The target is a DUF3781 domain-containing protein from Bacteroidota.

Target sequence: METFDNEGVKHNWYKLTSSEYEGEKYKSEILDKICYSDLVYGRINKKLNQQLSKDQIEEMIITIIKETDSSGFNKKGKNIYITNNCRNVRLTINSYTNRIITADKLNNEQQTVNNVNMKQAK

Starting nanobody, numbered sequentially along the chain: QVQLQESGGGLVQAGGSLRLSCAASGRTFRIFGMGWFRQAPGKEREFVAAIDLVFDSTKYVDSVKGRFTISRDNSKNTVYLEMNSLKPEDTAVYYCGADERYRTDLDNEDNYNYWGQGTQVTVSS

Computed backbone of the complex, before any changes:
Amino acid sequence: METFDNEGVKHNWYKLTSSEYEGEKYKSEILDKICYSDLVYGRINKKLNQQLSKDQIEEMIITIIKETDSSGFNKKGKNIYITNNCRNVRLTINSYTNRIITADKLNNEQQTVNNVNMKQAK
Amino acid sequence: QVQLQESGGGLVQAGGSLRLSCAASGRTFRIFGMGWFRQAPGKEREFVAAIDLVFDSTKYVDSVKGRFTISRDNSKNTVYLEMNSLKPEDTAVYYCGADERYRTDLDNEDNYNYWGQGTQVTVSS
């Protein structure tokens, strides 16, 4: 068992924080390469019920990405979802092209327990 | 251009309440956020509260958490600061600011493009 007690040691050596590591890689690449189609500005304004300029939208999107912790970056299929609970927003980005697809306000019903106290009553 | 007008200041006894209003006019559809700052005599201006007008997230300085509430009226270009359980250390001129650029630092006064003239809040013991 002396050399084969390596299972415990090997399990410890194989503990990877792959989700955190991949989140940082996604964040860095997206901040470097994010791009915007002409149609996305209208879509984002419509989703958010806003009339922001292109420059305002780009600044807003970059700011949200920068302040979102790496754990909020989740790849699902061909898209990366960037969830920022403090800002009540999720961004959807194509992982191959780094094109922003949309931005959505979060729904409290899907994030009940730990996030309810971060929202303010209106 | 955006113009900001504060109102609702005054004299109140400790433990009392006041509600400040900041009415925005002009090109208000370009505003990402609004915030309240205050300046006591002989002190630097300090952050009090801010609201993100796109997502409705809020931020408060620790000394006012649980006592002050920032909110807005969707049908009017007005932001409110409801101040409860007021203390003498809350005495200050309260300024409303507006930010045309979405930034992480809602508590950084240098990011605010427009300012009101201020309203005096005095809390007597």

All structures and binding effects described here are computed, not measured.

## Design 1

The nanobody substitutions D56G, E100R and Y102R together rank worse than the start, and the variant cannot be placed reliably on the target. In the starting binder, Asp56 has no steady partner, Glu100 has a backbone hydrogen bond with target Gln56, and Tyr102 in CDR3 lies against target Met60, Thr63 and Arg87. Trading that ring for a positive charge beside Arg87 is a plausible cause, though the substitutions cannot be separated.

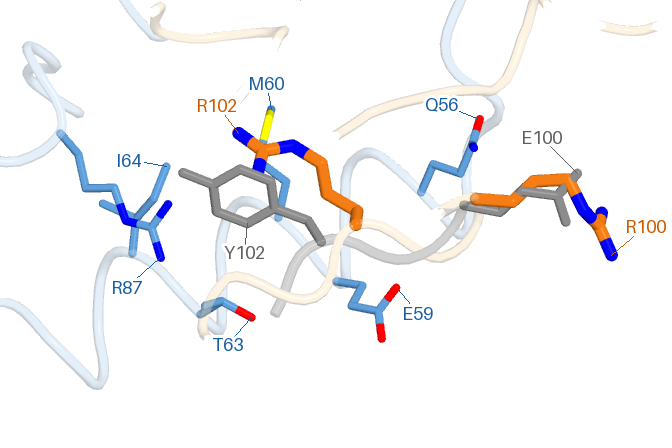
Y102R and E100R laid onto the earlier pose near target Gln56, Met60 and Arg87, with old side chains gray, new ones orange and target residues blue. Each close-up shows one of several predicted models, with close polar atoms joined by dashes; the text goes by what most predictions agree on, which may be fewer bonds.

## Design 2

S57K with E100N gives a large predicted loss. No dependable pose emerges, but binder Ser57 in CDR2 originally grazes target Cys86 and Arg87, so a long, positive lysine could crowd or repel the arginine. Replacing binder Glu100 may also contribute.

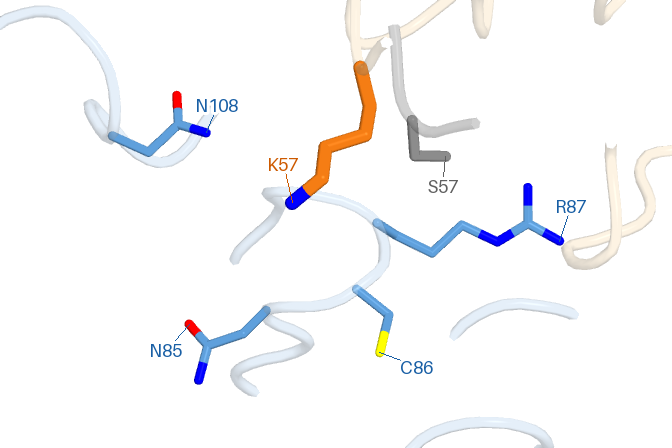
S57K beside target Asn85, Cys86, Arg87 and Asn108.

## Design 3

S57A alone ranks better and becomes the incumbent. Where serine only brushes target Cys86 and Arg87, alanine settles against Arg87. Removing the hydroxyl probably leaves a small nonpolar group that suits the hydrocarbon part of the arginine. The gain comes even though binder Phe32 loses contact with target Met60.

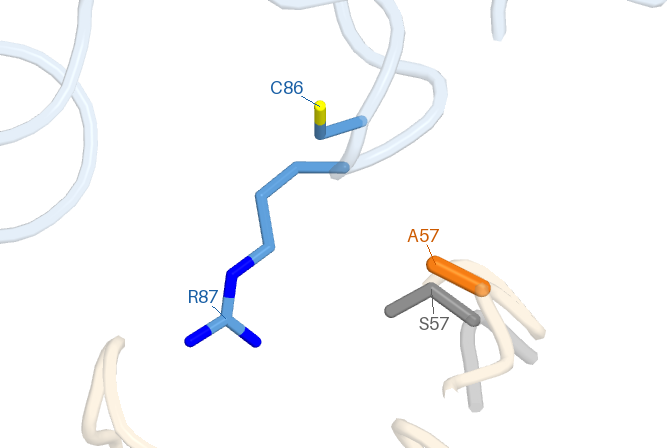
S57A next to target Cys86 and Arg87.

## Design 4

With Y102N, predicted affinity is far lower. The incumbent's Tyr102 rests against target Met60, Thr63, Ile64 and Arg87 and hydrogen bonds to that arginine, while the asparagine variant has no reliable pose. Asparagine can form hydrogen bonds too, but it probably lacks the reach and broad ring surface needed to cover this patch.

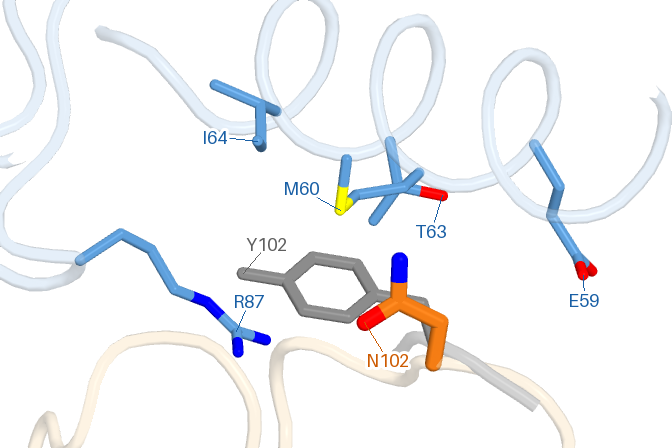
Y102N laid onto the earlier pose, with target Met60, Thr63, Ile64 and Arg87.

## Design 5

L53G plus Y102R ranks far worse, leaving the binding mode uncertain. Binder Leu53 has only a glancing contact with target Gln50 to lose, although glycine could loosen CDR2. Removing the binder's Tyr102 is the likelier cause, given design 4.

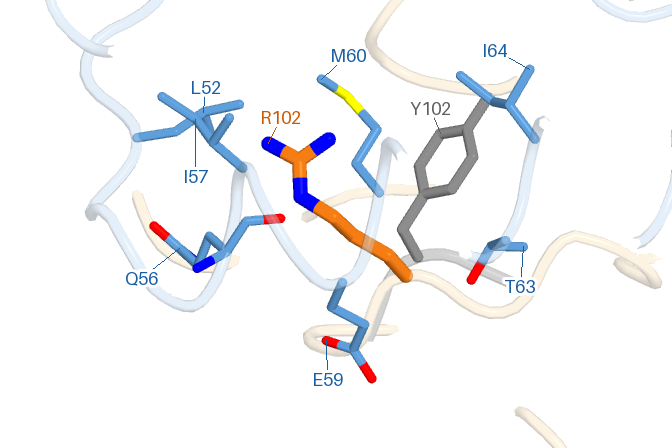
Y102R laid onto the earlier pose near target Glu59, Met60, Thr63 and Ile64.

## Design 6

Combining D52E, L53I and Y102V is expected to make a much weaker binder, and yields no trustworthy pose. Valine is hydrophobic but cannot reproduce the tyrosine's reach or its hydrogen bond to target Arg87. Lengthening binder Asp52 keeps the charge, yet may disturb its salt bridge to the same arginine.

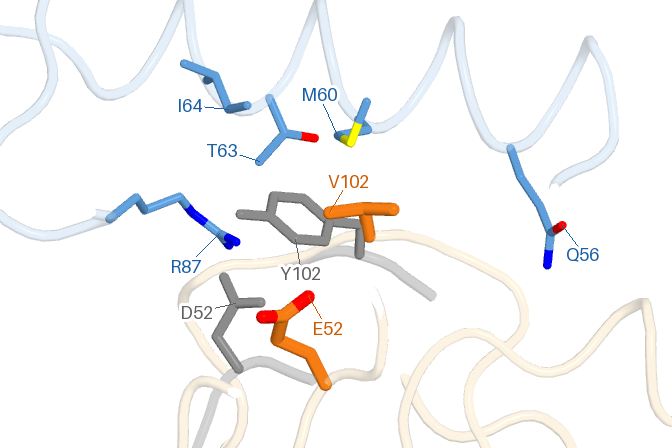
Y102V and D52E with target Met60, Thr63, Ile64 and Arg87.

## Design 7

The F55D and T104H pair is far inferior by the score, with no convincing placement. The incumbent's Phe55 in CDR2 nestles among target Leu48, Met60, Ile64, Asn88, Val89 and Lys105. Burying a carboxylate in this largely nonpolar pocket should be costly. Histidine may also disrupt the contacts that binder Thr104 makes with target Thr63, Glu67 and Arg87.

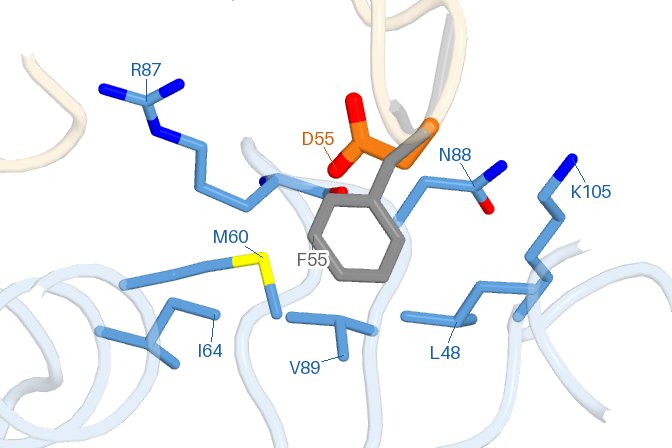
F55D laid onto the earlier pose among target Leu48, Met60, Ile64 and Val89.

## Design 8

V54F with F55T brings a large predicted loss. The incumbent's Val54 touches target Leu48, Gln50 and Met60, beside the pocket. The variant's pose is unresolved, but threonine probably underfills the pocket, and a ring one position earlier does not appear to compensate.

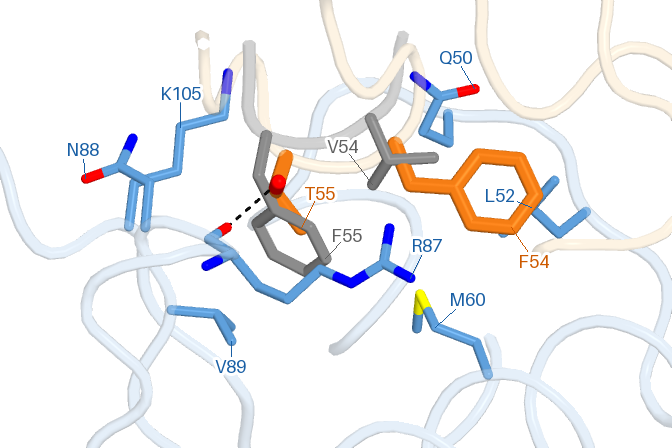
F55T and V54F near target Gln50, Met60, Val89 and Lys105.

## Design 9

V54L on its own ranks worse. Leucine keeps valine's contacts with target Gln50 and Met60 but loses Leu48. Both side chains are hydrophobic, so the difference probably lies in shape, with the compact, beta-branched valine fitting more closely.

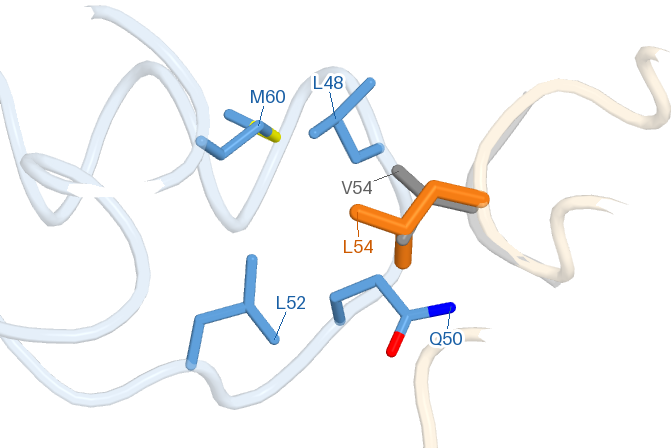
V54L with target Leu48, Gln50, Leu52 and Met60.

## Design 10

Predicted affinity is lower with F55M and D56Q. In a shifted pose, binder Met55 retains target Leu48, Met60 and Val89 and the backbone hydrogen bond with Asn88, but stops packing against Ile64, Asn88 and Lys105. Binder Gln56 hydrogen bonds to target Lys105, which aspartate only skims. That bond seems insufficient to offset a less completely filled pocket.

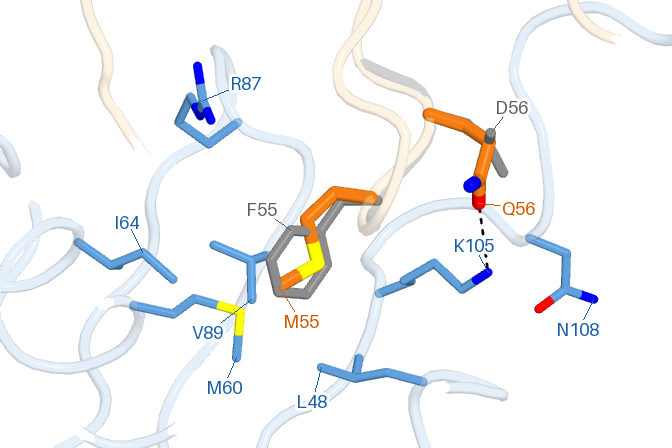
F55M and D56Q near target Leu48, Met60, Val89 and Lys105, with the old binder laid onto the new pose.

## Design 11

R30M, F55L and D105H together produce a predicted gain, making this the incumbent. The pose shifts, and binder Leu55 sits against target Leu48, Arg87, Val89 and Lys105, giving up Met60, Ile64 and Asn88. Binder position 30 loses its faint contact with target Gln56, while position 105 trades a light touch on target Arg87 for one on Glu67.

Elsewhere, binder Tyr102 gains a backbone hydrogen bond with target Thr63, and binder Thr104 loses one with target Arg87. These contacts do not clearly explain the gain, and no single substitution can take credit.

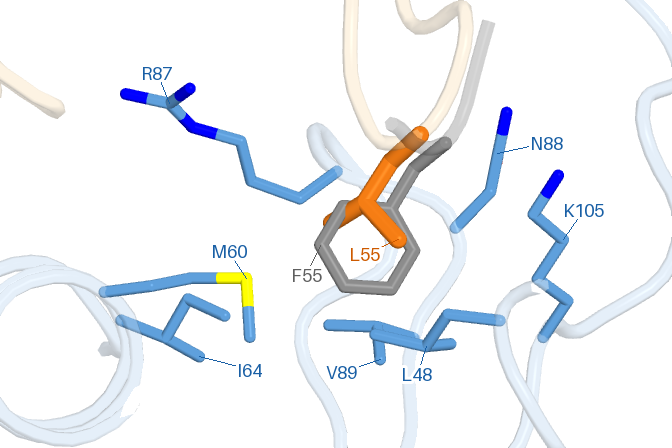
F55L among target Leu48, Met60, Arg87, Val89 and Lys105.

## Design 12

F29I with the reversion L55F is superior by the score and takes over as incumbent, retaining S57A, R30M and D105H. Binder Phe55 recovers target Met60, Ile64 and Asn88, including the backbone hydrogen bond. Binder Met30 now meets target Leu52, while binder Val54 loses target Gln50. Position 29 in CDR1 has no steady target contact before or after, so the refilled pocket is the natural explanation, although an indirect effect of F29I remains possible.

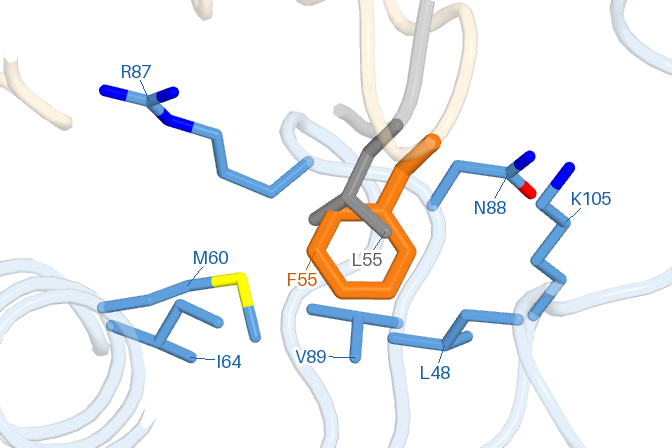
L55F among target Leu48, Met60, Ile64, Asn88 and Val89.

## Design 13

D56L ranks about the same, so the incumbent stays. Its Asp56 has a salt bridge to target Lys105 and a backbone hydrogen bond with target Gln111, whereas leucine only grazes both in a shifted pose. Those polar contacts seem to add little overall, perhaps because they barely repay the cost of displacing water.

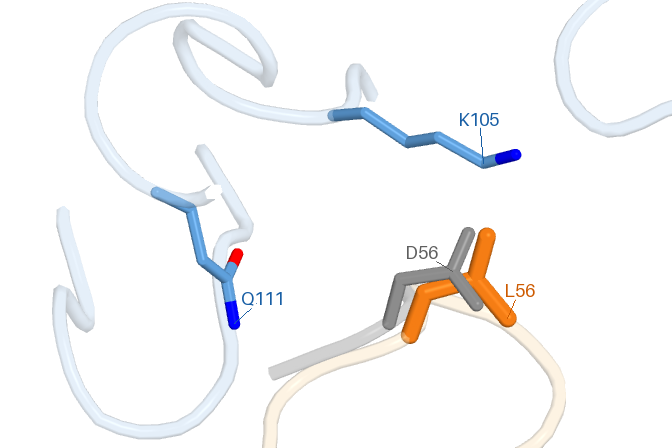
D56L beside target Lys105 and Gln111.

## Design 14

F55M, D56E and R101W rank far worse together. Binder Met55 keeps the backbone bond with target Asn88, but its packing shrinks to Leu48 and Val89. Binder Glu56 loses the salt bridge to target Lys105, and binder Trp101 offers nothing in place of arginine's salt bridge to target Glu59. The binder's Val54 and Leu106 also lose target Met60 and Arg87, respectively, so the damage may be cumulative.

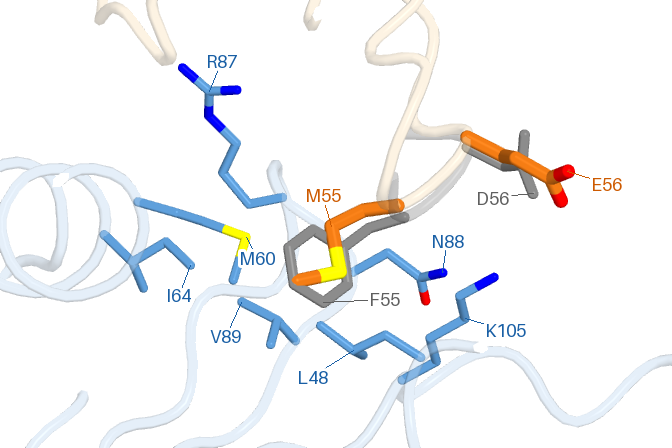
F55M and D56E with target Leu48, Met60, Val89 and Lys105.

## Design 15

A much weaker binder is expected from D56E, Y102L and T104Y, and no pose is well supported. Leucine lacks the flat ring and hydroxyl that the binder's Tyr102 presents to target Met60, Thr63, Ile64 and Arg87. Binder Thr104 makes only light contacts in the incumbent, but a bulky tyrosine there could add crowding.

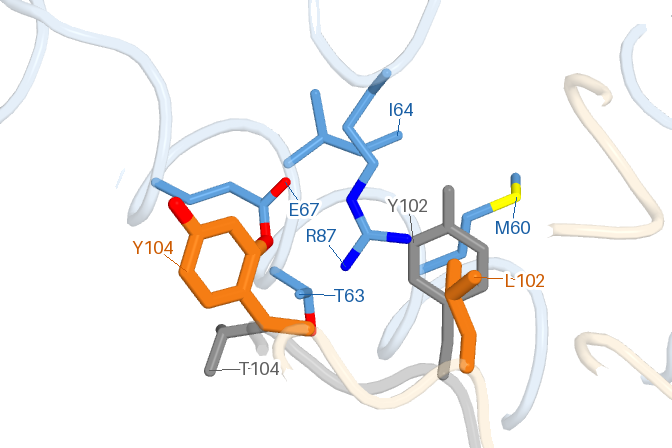
Y102L and T104Y near target Met60, Thr63, Glu67 and Arg87.

## Design 16

F32Y, D52S and V54Y lower predicted affinity sharply, and the complex cannot be modelled with confidence. Serine removes the charge that pairs with target Arg87. The tyrosines add a hydroxyl where binder Phe32 meets target Leu52 and Gln56, and considerable bulk where binder Val54 meets target Met60. Any of these could contribute.

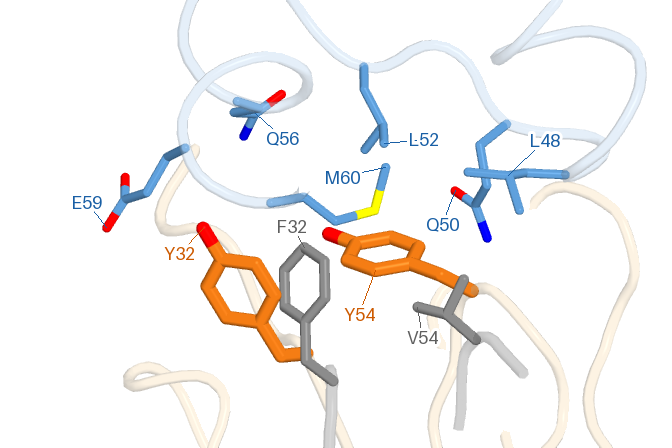
V54Y and F32Y with target Leu48, Leu52, Gln56 and Met60.

## Design 17

The combination of D52S, F55T and D56S is far inferior by the score. The nanobody adopts a different pose in which none of the new residues holds a steady contact. These small polar side chains give up the pocket packing and the salt bridges to target Arg87 and Lys105, probably leaving CDR2 without an anchor.

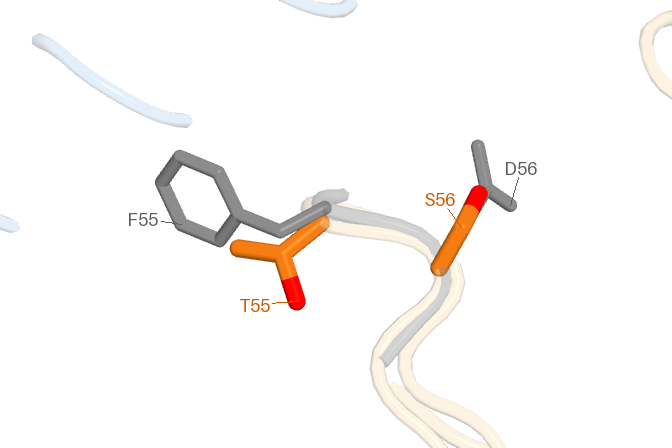
F55T and D56S with the old binder laid onto the new pose, and no target residue close enough to draw.

## What the predictions favor

Design 12 is the best overall. It carries F29I, R30M, S57A and D105H, ranks far better than the start and has a confidently predicted interface.

Final sequence: QVQLQESGGGLVQAGGSLRLSCAASGRTIMIFGMGWFRQAPGKEREFVAAIDLVFDATKYVDSVKGRFTISRDNSKNTVYLEMNSLKPEDTAVYYCGADERYRTHLDNEDNYNYWGQGTQVTVSS

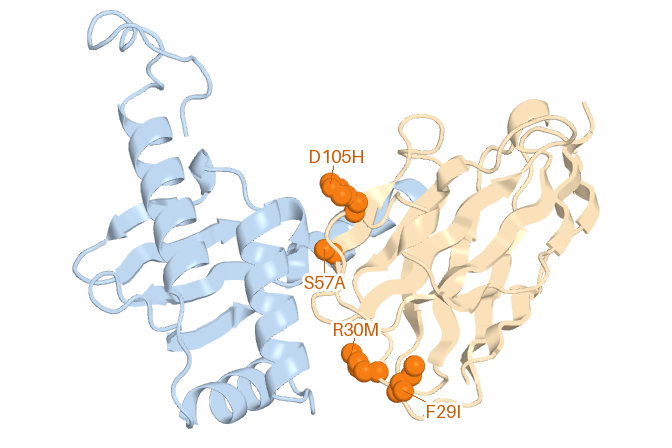
The final complex, with the target pale blue, the binder pale orange and side chains that differ from the start as orange spheres.

The predictions favor aromatic anchors at binder positions 55 and 102. Tyr102 covers the target helix at Met60, Thr63 and Ile64 while hydrogen bonding to Arg87. Every design that replaces it ranks worse, though only asparagine is tested alone. Phe55 fills the pocket around target Leu48, Met60, Ile64 and Val89. Leucine is tolerated there in one improved design, whereas designs with methionine, threonine or aspartate all lose, always alongside other substitutions.

Near these anchors, compact side chains do well in the binder: valine outranks leucine at 54, and alanine outranks serine at 57. Target Arg87 is a hub, engaged by binder Asp52, Ala57, Tyr102, Arg103 and Leu106. Keeping the binder's Asp52 is prudent, as is keeping its Arg101 opposite target Glu59 and its Phe32 against target Leu52 and Gln56, although none is tested alone. Binder position 56 looks more forgiving, since leucine does about as well as aspartate.

The modelled results argue against polar or charged residues at binder position 55, extra bulk at 54, new positive charge beside target Arg87, and giving up the binder's Tyr102.